Designing an antibody Fv against a Deinococcus DZANK-type domain

A site made of loops poses an awkward chemical problem. Prolines, aromatic rings and leucines lie among charged side chains and exposed backbone, so a binder must cover greasy patches without stranding their polar neighbours. The target here is such a site on a DZANK-type domain-containing protein from Deinococcus. All structures and binding outcomes are computational estimates, and none has been measured.

Target sequence: MEHRTEEPVYRTPLRYRLCPKCARAVPISSPEHYCINDGSWLLEACPLCSAPIFSPYACYCASCGEALRAPDRQEDAMNSG

Starting Fv: VH: QVQLQESGAEVMKPGASVKISCKATGYSITDSSMEWMKQRPGGGLEYIGEITPGYDTTYYNEKFKGKATFTADTSSNTAYMQLSSLTSEDSAVYYCARPYDGGFYWGQGTTLTVSS VL: DIELTQSPATLSVTPGDSVSLSCRASQSIWFLLHWYQQKSHEPPRLLIKYFRKLDSGIPSRFSGSGSGTDFTLSINSVETEDFGMYFCGQLYNRPITFGGGTKLEIK

The predicted pose of the binder on its target:
């Protein structure tokens, strides 16, 4: 999904928050800090190296390669919420 | 600069209600959730819940359902927490907080003392 | 709710000592464990995010380690400014929960 801004000038790319469980993404400008699907805290950046997330589809940090998902936790997230 | 200014200390009698305000400057409260925390004497922190004014949604920790009620006034950029049916166990410092990447921008805290 | 158990409750040390503070989660929280410092009459301050990443401006004598359920905050050569309360917090599932804290005090 492409994200567009109201100011199409030469600026930094839009940043996203990303759910580490279901991969739902929102723009960094969203007021949400929890995923509406599972109540997980949304990642604002790579938890290992702090690189911003520039793609709503990212599975891995583009800078250091750390996974942006906790795939072994999807079942636990649904049951522990 | 994100800054959260809470209302002043309160001394209340059991059974009363109190409304704590949290005025934000440096951002619009519609741009983030606002978290509320309780800290009793002796240091323990408890999460009360959150309001997301931009989506007009709330979440309450089960322990505080019926005790706490969140509202917001976007025209004054202020969030509120009302605590009802006060008891001595409600005596604590209450913080509003705006989350960011693992951390929070905290209000200065509102001390509530409930005594007979 | 995810319980966080901190130990010890109190550490009495002399400046220059090295210490370790423990935080254990009741279930795995991946690595979404954060450490906070709180001095008297102040709100908490973020020290370490994501179990081991120092927040901006935090001295390198602080470090974090651990995995899944068992996490450690280490302070190498405690300085007088380090005395106060230390909390762990999990931002993995809501409700957010915090440990009971460890008080670091001068011996």
């Amino acid at each position: 999904m492409e994200h567009r801004t109201e100011e199409p000038v030469y600026r930094t790319p839009l940043r996203y928050r990303l759910c580490p469980k279901c991969a739902r993404a929102v723009p960094i400008s969203s007021p949400e800090h929890y995923c509406i699907n599972d109540g997980s805290w949304l990642l604002e950046a790579c938890p290992l190296c702090s690189a911003p997330i520039f793609s709503p589809y990212a599975c891995y940090c583009a800078s250091c390669g750390e996974a942006l998902r906790a795939p072994d936790r999807q079942e636990d997230a649904m049951n522990s919420g | 600069q994100v800054q959260l200014q809470e209302s002043g200390a309160e001394v209340m009698k059991p059974g009363a209600s109190v409304k704590i305000s949290c005025k934000a400057t440096g951002y619009s409260i519609t741009d983030s959730s606002m978290e509320w925390m309780k800290q009793r004497p002796g240091g323990g922190l408890e999460y009360i819940g959150e309001i997301t004014p931009g989506y007009d949604t709330t979440y309450y920790n089960e322990k505080f359902k019926g005790k706490a009620t969140f509202t917001a006034d976007t025209s004054s950029n202020t969030a509120y927490m009302q605590l009802s049916s006060l008891t001595s166990e409600d005596s604590a410092v209450y913080y509003c907080a705006r989350p960011y990447d693992g951390g929070f921008y905290w209000g200065q805290g509102t001390t509530l003392t409930v005594s007979s | 709710d995810i319980e966080l158990t901190q130990s010890p409750a109190t550490l009495s040390v002399t400046p220059g000592d090295s210490v370790s503070l423990s935080c254990r989660a009741s279930q795995s929280i991946w690595f979404l464990l954060h450490w906070y410092q709180q001095k008297s009459h102040e709100p908490p301050r973020l020290l370490i995010k994501y179990f081991r990443k120092l927040d901006s401006g935090i001295p390198s004598r602080f470090s974090g380690s651990g995995s899944g359920t068992d996490f450690t905050l280490s302070i190498n050569s405690v300085e007088t400014e380090d005395f106060g309360m230390y909390f762990c917090g999990q931002l993995y599932n809501r409700p957010i929960t915090f440990g009971g804290g460890t008080k670091l005090e001068i011996k």

Numbering runs sequentially along each chain and follows no antibody scheme. Each round edits the template, meaning the best design so far, and is judged against it.

Round 1. Light-chain Y50L/R94V replaces Tyr50, which rests on target Pro47, and Arg94, which lies against target Tyr34 and shares a backbone hydrogen bond with Gly39. Under these edits, the predicted interface becomes far weaker. No reliable pose emerges, so there are no new contacts to read. Shortening both side chains may remove needed support, but their effects cannot be separated.

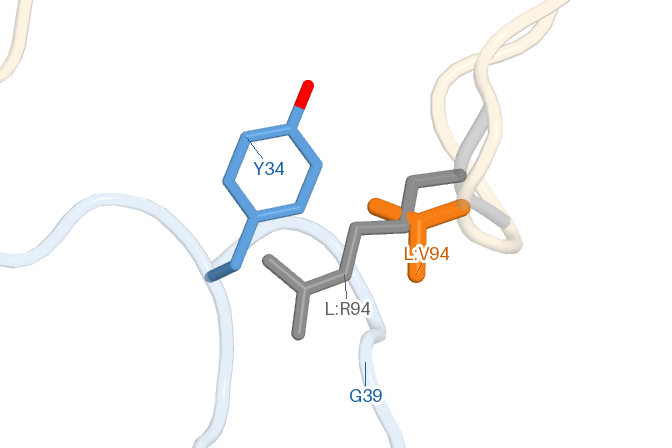
Light-chain R94V near target Tyr34 and Gly39, with the old side chain gray, the new one orange and target residues blue. Throughout, dashed lines are the polar contacts of just the one model drawn; the text follows the consensus of the predictions, so the two can differ.

Round 2. Heavy-chain P99V comes with light-chain R52L. Pro99 sits against target His33 and Trp41, while Arg52 only grazes target Leu48. Together they leave predicted affinity about the same. Val99 keeps both ring contacts and Leu52 settles against Leu48, but heavy-chain Ser33 loses its backbone bond to target Pro31. Gains and losses may cancel.

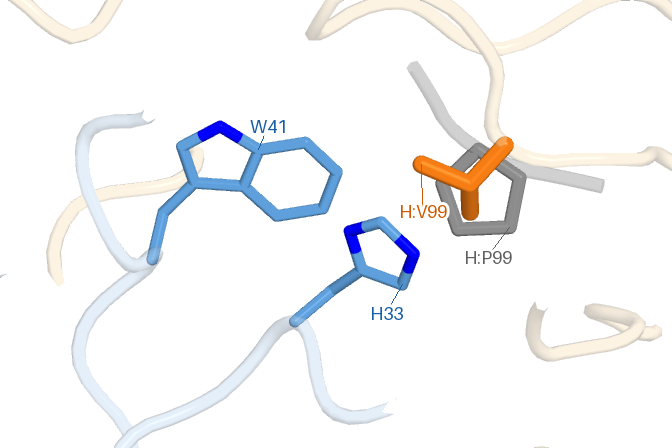
Heavy-chain P99V with target His33 and Trp41.

Round 3. Heavy-chain Y100R changes a CDR-H3 tyrosine that merely brushes target Glu44. The predicted effect is a wash. Arg100 forms no salt bridge with Glu44 and only skims target Trp41. Polar contacts appear elsewhere without benefit, and this position seems peripheral.

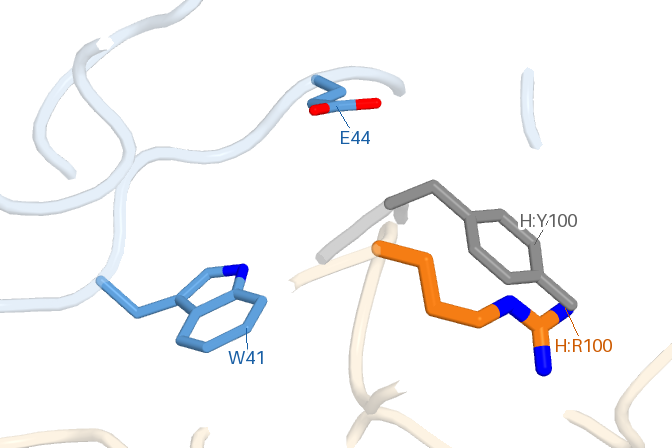
Heavy-chain Y100R with target Trp41 and Glu44.

Round 4. Heavy-chain D31E/S32D alters CDR-H1, where Asp31 skims target Ser29, Ser30 and Pro31, and Ser32 hydrogen-bonds to target His33. This design is predicted to bind more tightly and becomes the template. Glu31 remains marginal, while Asp32 keeps the bond and fits more closely against His33. A carboxylate is a plausible histidine partner, though neither edit can claim the gain alone.

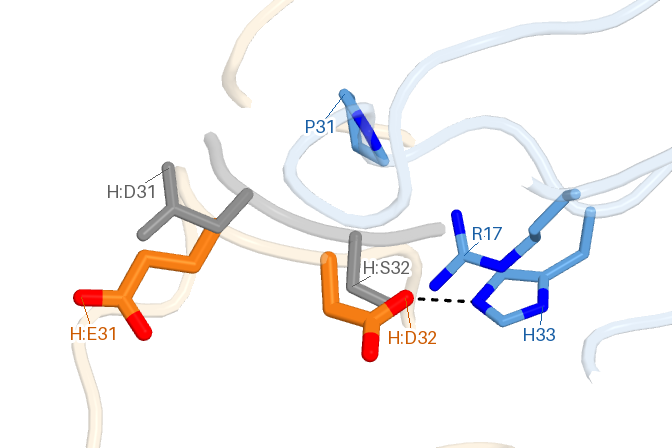
Heavy-chain D31E/S32D with target Arg17, Pro31 and His33.

Round 5. Light-chain F31L replaces a CDR-L1 ring that leans on target Glu66 in this template. With it applied, predicted binding goes up, and the edit is carried forward. Leu31 rests on target Pro47 instead. A compact aliphatic group probably suits that nonpolar ring better than phenylalanine suits an acidic neighbour.

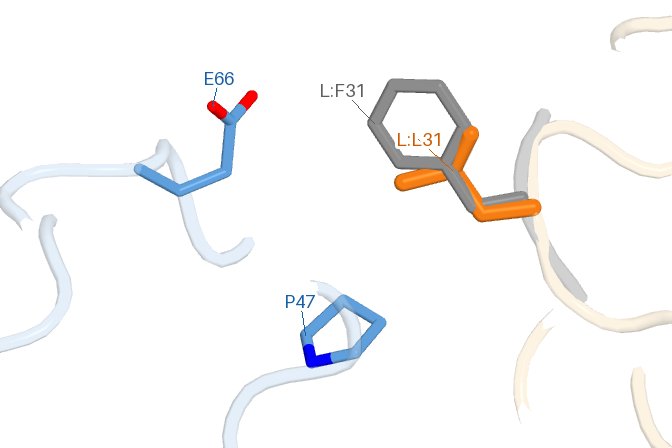
Light-chain F31L with target Pro47 and Glu66.

Round 6. Light-chain L91M changes the CDR-L3 leucine lying against target Trp41. The edit impairs predicted binding. Met91 still meets the indole, but neighbouring light-chain Tyr92 loses its backbone hydrogen bond to Trp41. The longer, more flexible side chain may disturb the loop's alignment.

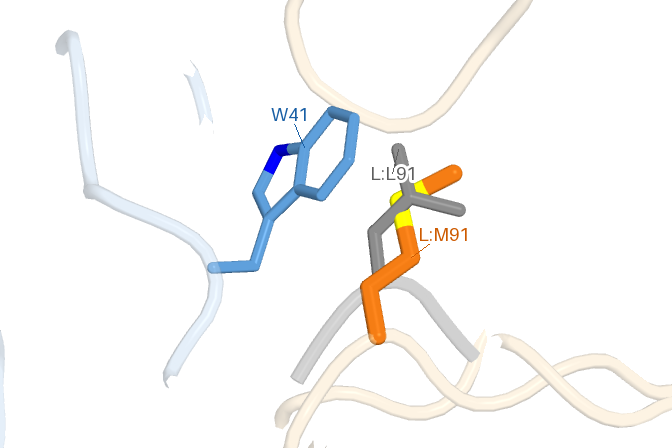
Light-chain L91M with target Trp41.

Round 7. Light-chain L31V shortens the side chain on target Pro47. The modelled interface becomes neither stronger nor weaker, so Leu31 stays. Valine still reaches the proline, suggesting that a small branched group suffices.

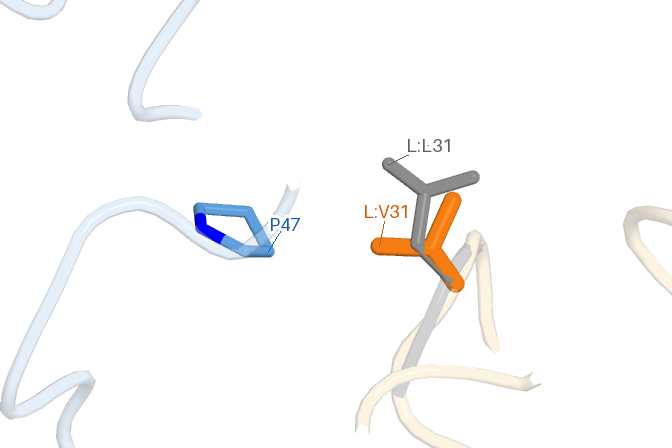
Light-chain L31V with target Pro47.

Round 8. Heavy-chain D101S replaces an aspartate that lies against target Glu44, close to its like charge, and forms a backbone hydrogen bond with it. Predicted affinity is conserved, and Asp101 stays. Serine keeps the bond but gives up both the close fit and the charge clash, changes that may offset each other.

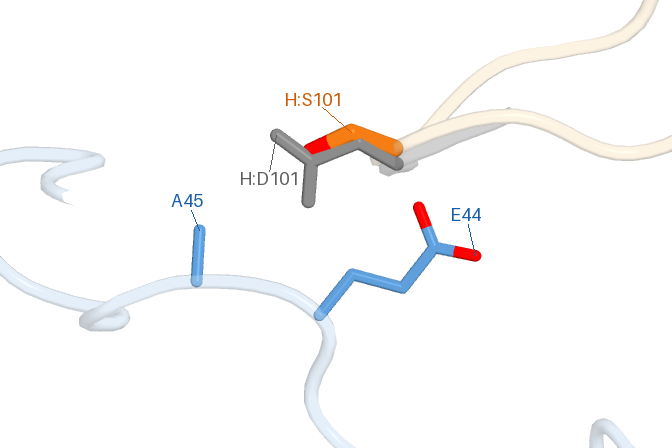
Heavy-chain D101S with target Glu44 and Ala45.

Round 9. Light-chain L31W puts an indole in place of the leucine on target Pro47. The prediction is a severe impairment. Trp31 touches target Pro47, Leu48 and Glu66, yet the wider reach does not help. Since leucine beats phenylalanine and valine matches leucine, this spot probably accommodates bulky rings poorly.

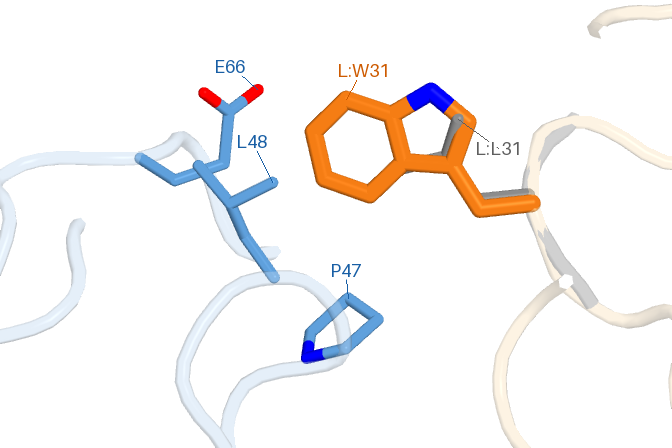
Light-chain L31W with target Pro47, Leu48 and Glu66.

Round 10. Heavy-chain D32S comes with light-chain K53Q. Asp32 hydrogen-bonds to target His33, and Lys53 just reaches target Cys49 and Ser50. The variant is predicted to bind much like the template, and neither edit is kept. Ser32 retains the His33 bond, while Gln53 bonds to target Ser50 and the backbone of Pro47 and Leu48. These bonds may only repay the cost of displacing water, or offset the loss of Asp32.

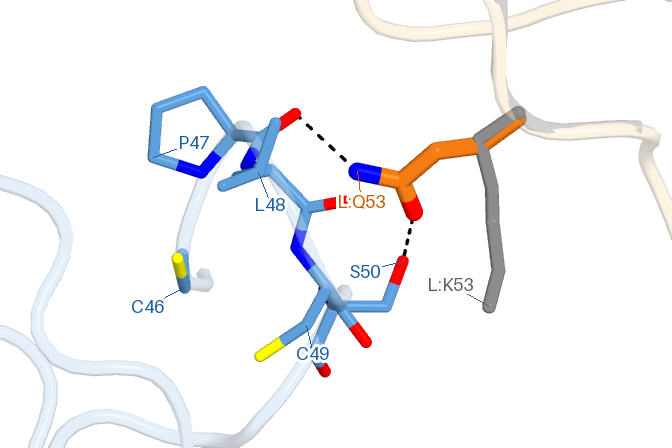
Light-chain K53Q with target Cys46 through Ser50.

Round 11. Heavy-chain D32S now accompanies light-chain W30I. Asp32 bonds to target His33, and Trp30 spans target Pro20, Pro47 and Leu68 through Pro71. With this pair, predicted binding falls sharply. Ser32 again holds its bond, but Ile30 keeps only Pro20 and Ala70. The lost indole surface is the likelier cause, although the pair cannot establish that.

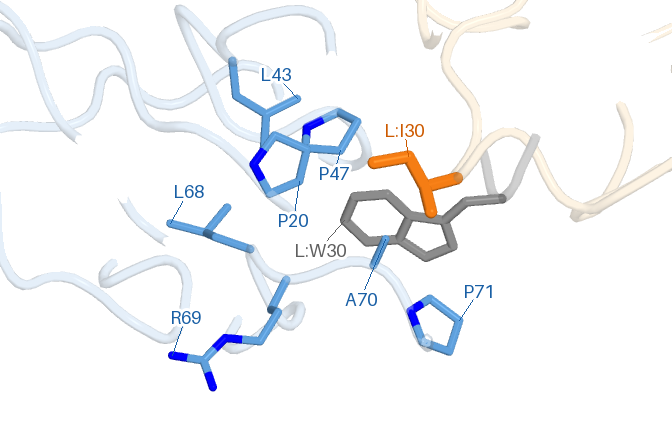
Light-chain W30I with target Pro20, Leu43, Pro47 and Leu68 through Pro71.

Round 12. Heavy-chain T52Y comes with light-chain P95I. Thr52 rests on target Pro31, and Pro95 grazes target Tyr34. The pair impairs predicted binding. Tyr52 still meets Pro31, Ile95 finds no lasting partner, and the pose shifts, costing light-chain Tyr92 its backbone bond to target Trp41. Either the added bulk or the loss of proline's rigidity could be responsible.

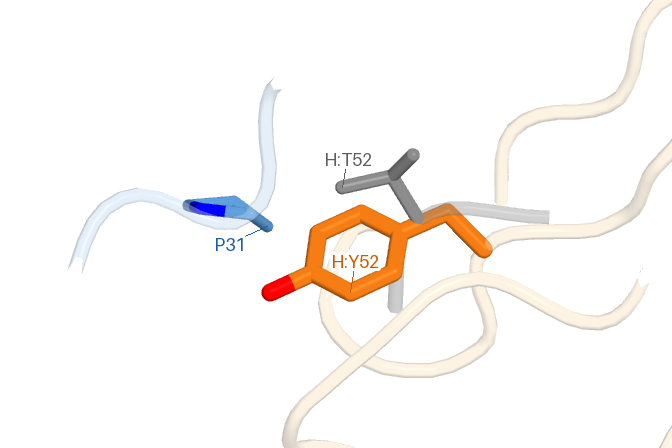
Heavy-chain T52Y with target Pro31.

Round 13. Heavy-chain T52I changes that same CDR-H2 threonine on target Pro31, this time alone. The predicted interface becomes stronger, and Ile52 joins the template. Isoleucine keeps threonine's branching but trades the hydroxyl for hydrocarbon, probably a better match for proline. Heavy-chain Tyr55 loses its bond to target Ser30, while the light chain gains contacts with target Tyr34, Pro47 and Leu48, so improved overall seating may contribute.

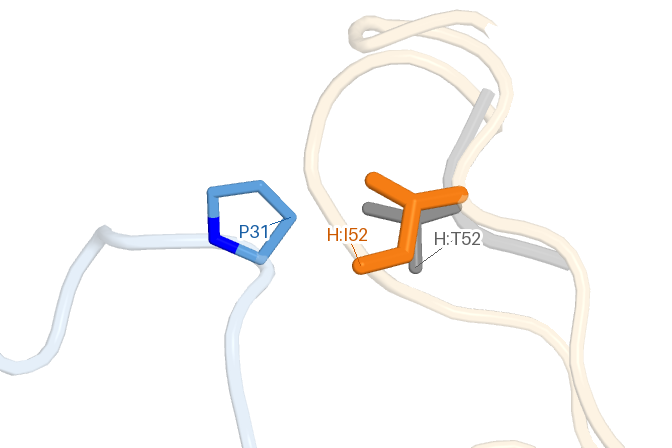
Heavy-chain T52I with target Pro31.

Round 14. Light-chain N93S shortens an asparagine that hydrogen-bonds to target Lys21. Predicted affinity holds steady, and Asn93 stays. Ser93 only brushes target Lys21, Asp38 and Gly39. The pose shifts and heavy-chain Glu35 gains a bond to target Tyr34, perhaps compensating.

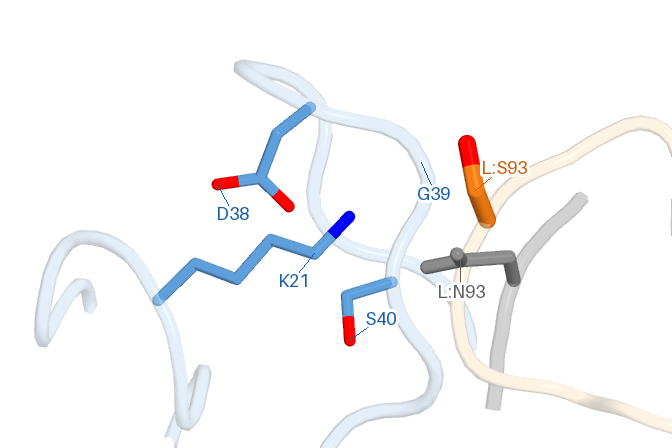
Light-chain N93S with target Lys21, Asp38, Gly39 and Ser40.

Round 15. Light-chain W30I, now alone, removes the indole covering target Pro47 and Leu68 through Pro71. The prediction is a plain impairment. Ile30 scarcely reaches target Pro20, and light-chain Leu31 and Tyr92 also lose contacts. Tryptophan apparently both covers this broad patch and steadies its neighbours.

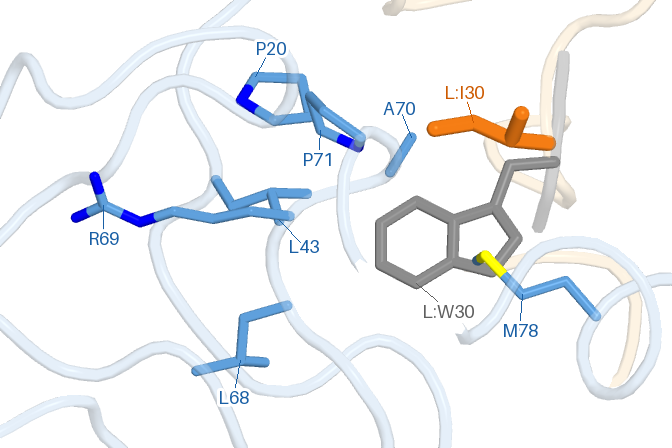
Light-chain W30I with target Pro20, Leu43, Leu68 through Pro71, and Met78.

Round 16. Heavy-chain D101S comes with light-chain W30I, changing the aspartate at target Glu44 and the tryptophan over target Pro47 and Leu68 through Pro71. This design is predicted to bind far more loosely. Ile30 again only skims target Pro20, and Ser101 now lacks the backbone bond it kept in round 8. An edit tolerated alone may become costly once another anchor is gone.

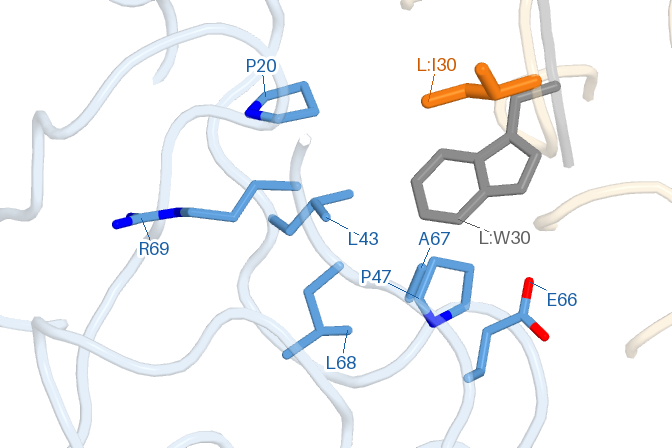
Light-chain W30I with target Pro20, Leu43, Pro47 and Glu66 through Arg69.

Round 17. Heavy-chain S33G removes a side chain in faint contact with target Pro31 and His33. Predicted binding stays flat, and Ser33 is retained. Gly33 just brushes Pro31, and the pose shifts, trading heavy-chain Asp101's bond to target Glu44 for one between heavy-chain Glu35 and target Tyr34. The serine side chain seems to contribute little.

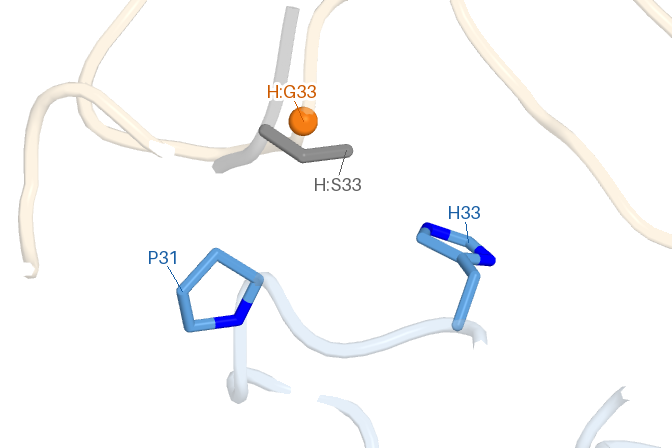
Heavy-chain S33G with target Pro31 and His33.

The best design overall comes from round 13 and carries heavy-chain D31E/S32D/T52I and light-chain F31L. Its interface is confidently modelled, and its predicted binding is far better than that of the starting Fv.

Final Fv: VH: QVQLQESGAEVMKPGASVKISCKATGYSITEDSMEWMKQRPGGGLEYIGEIIPGYDTTYYNEKFKGKATFTADTSSNTAYMQLSSLTSEDSAVYYCARPYDGGFYWGQGTTLTVSS VL: DIELTQSPATLSVTPGDSVSLSCRASQSIWLLLHWYQQKSHEPPRLLIKYFRKLDSGIPSRFSGSGSGTDFTLSINSVETEDFGMYFCGQLYNRPITFGGGTKLEIK

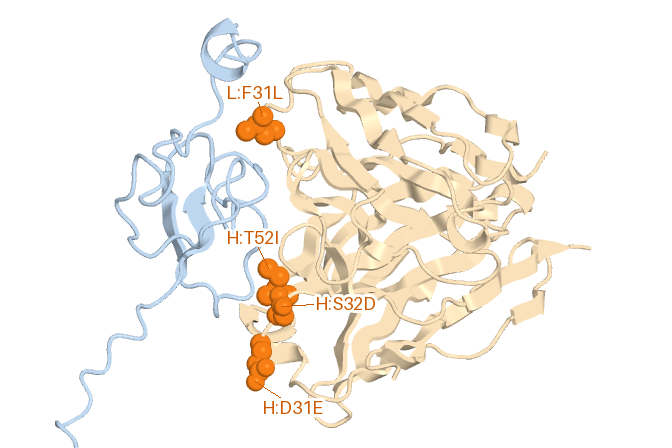
The final complex, with the target pale blue, the binder pale orange and side chains that differ from the start as orange spheres.

For this target, the predictions favor nonpolar side chains sized to each patch. They favor a broad tryptophan at light-chain 30 over target Pro47 and Leu68 through Pro71, a compact leucine or valine at light-chain 31 on target Pro47, and isoleucine at heavy-chain 52 on target Pro31. Light-chain Leu91 is preferred against target Trp41, beside the backbone bond from light-chain Tyr92. Heavy-chain Glu31 and Asp32 are favored as a pair, with Asp32 bonding to target His33.

The predictions argue against shrinking light-chain Trp30 to isoleucine, putting aromatic bulk at light-chain 31, or using methionine at light-chain 91. They also disfavor light-chain Y50L/R94V and heavy-chain T52Y with light-chain P95I, each tested only as a pair. Heavy-chain 33, 100 and 101 and light-chain 93 tolerate the single edits tried, and extra hydrogen bonds alone do not reliably improve predicted binding.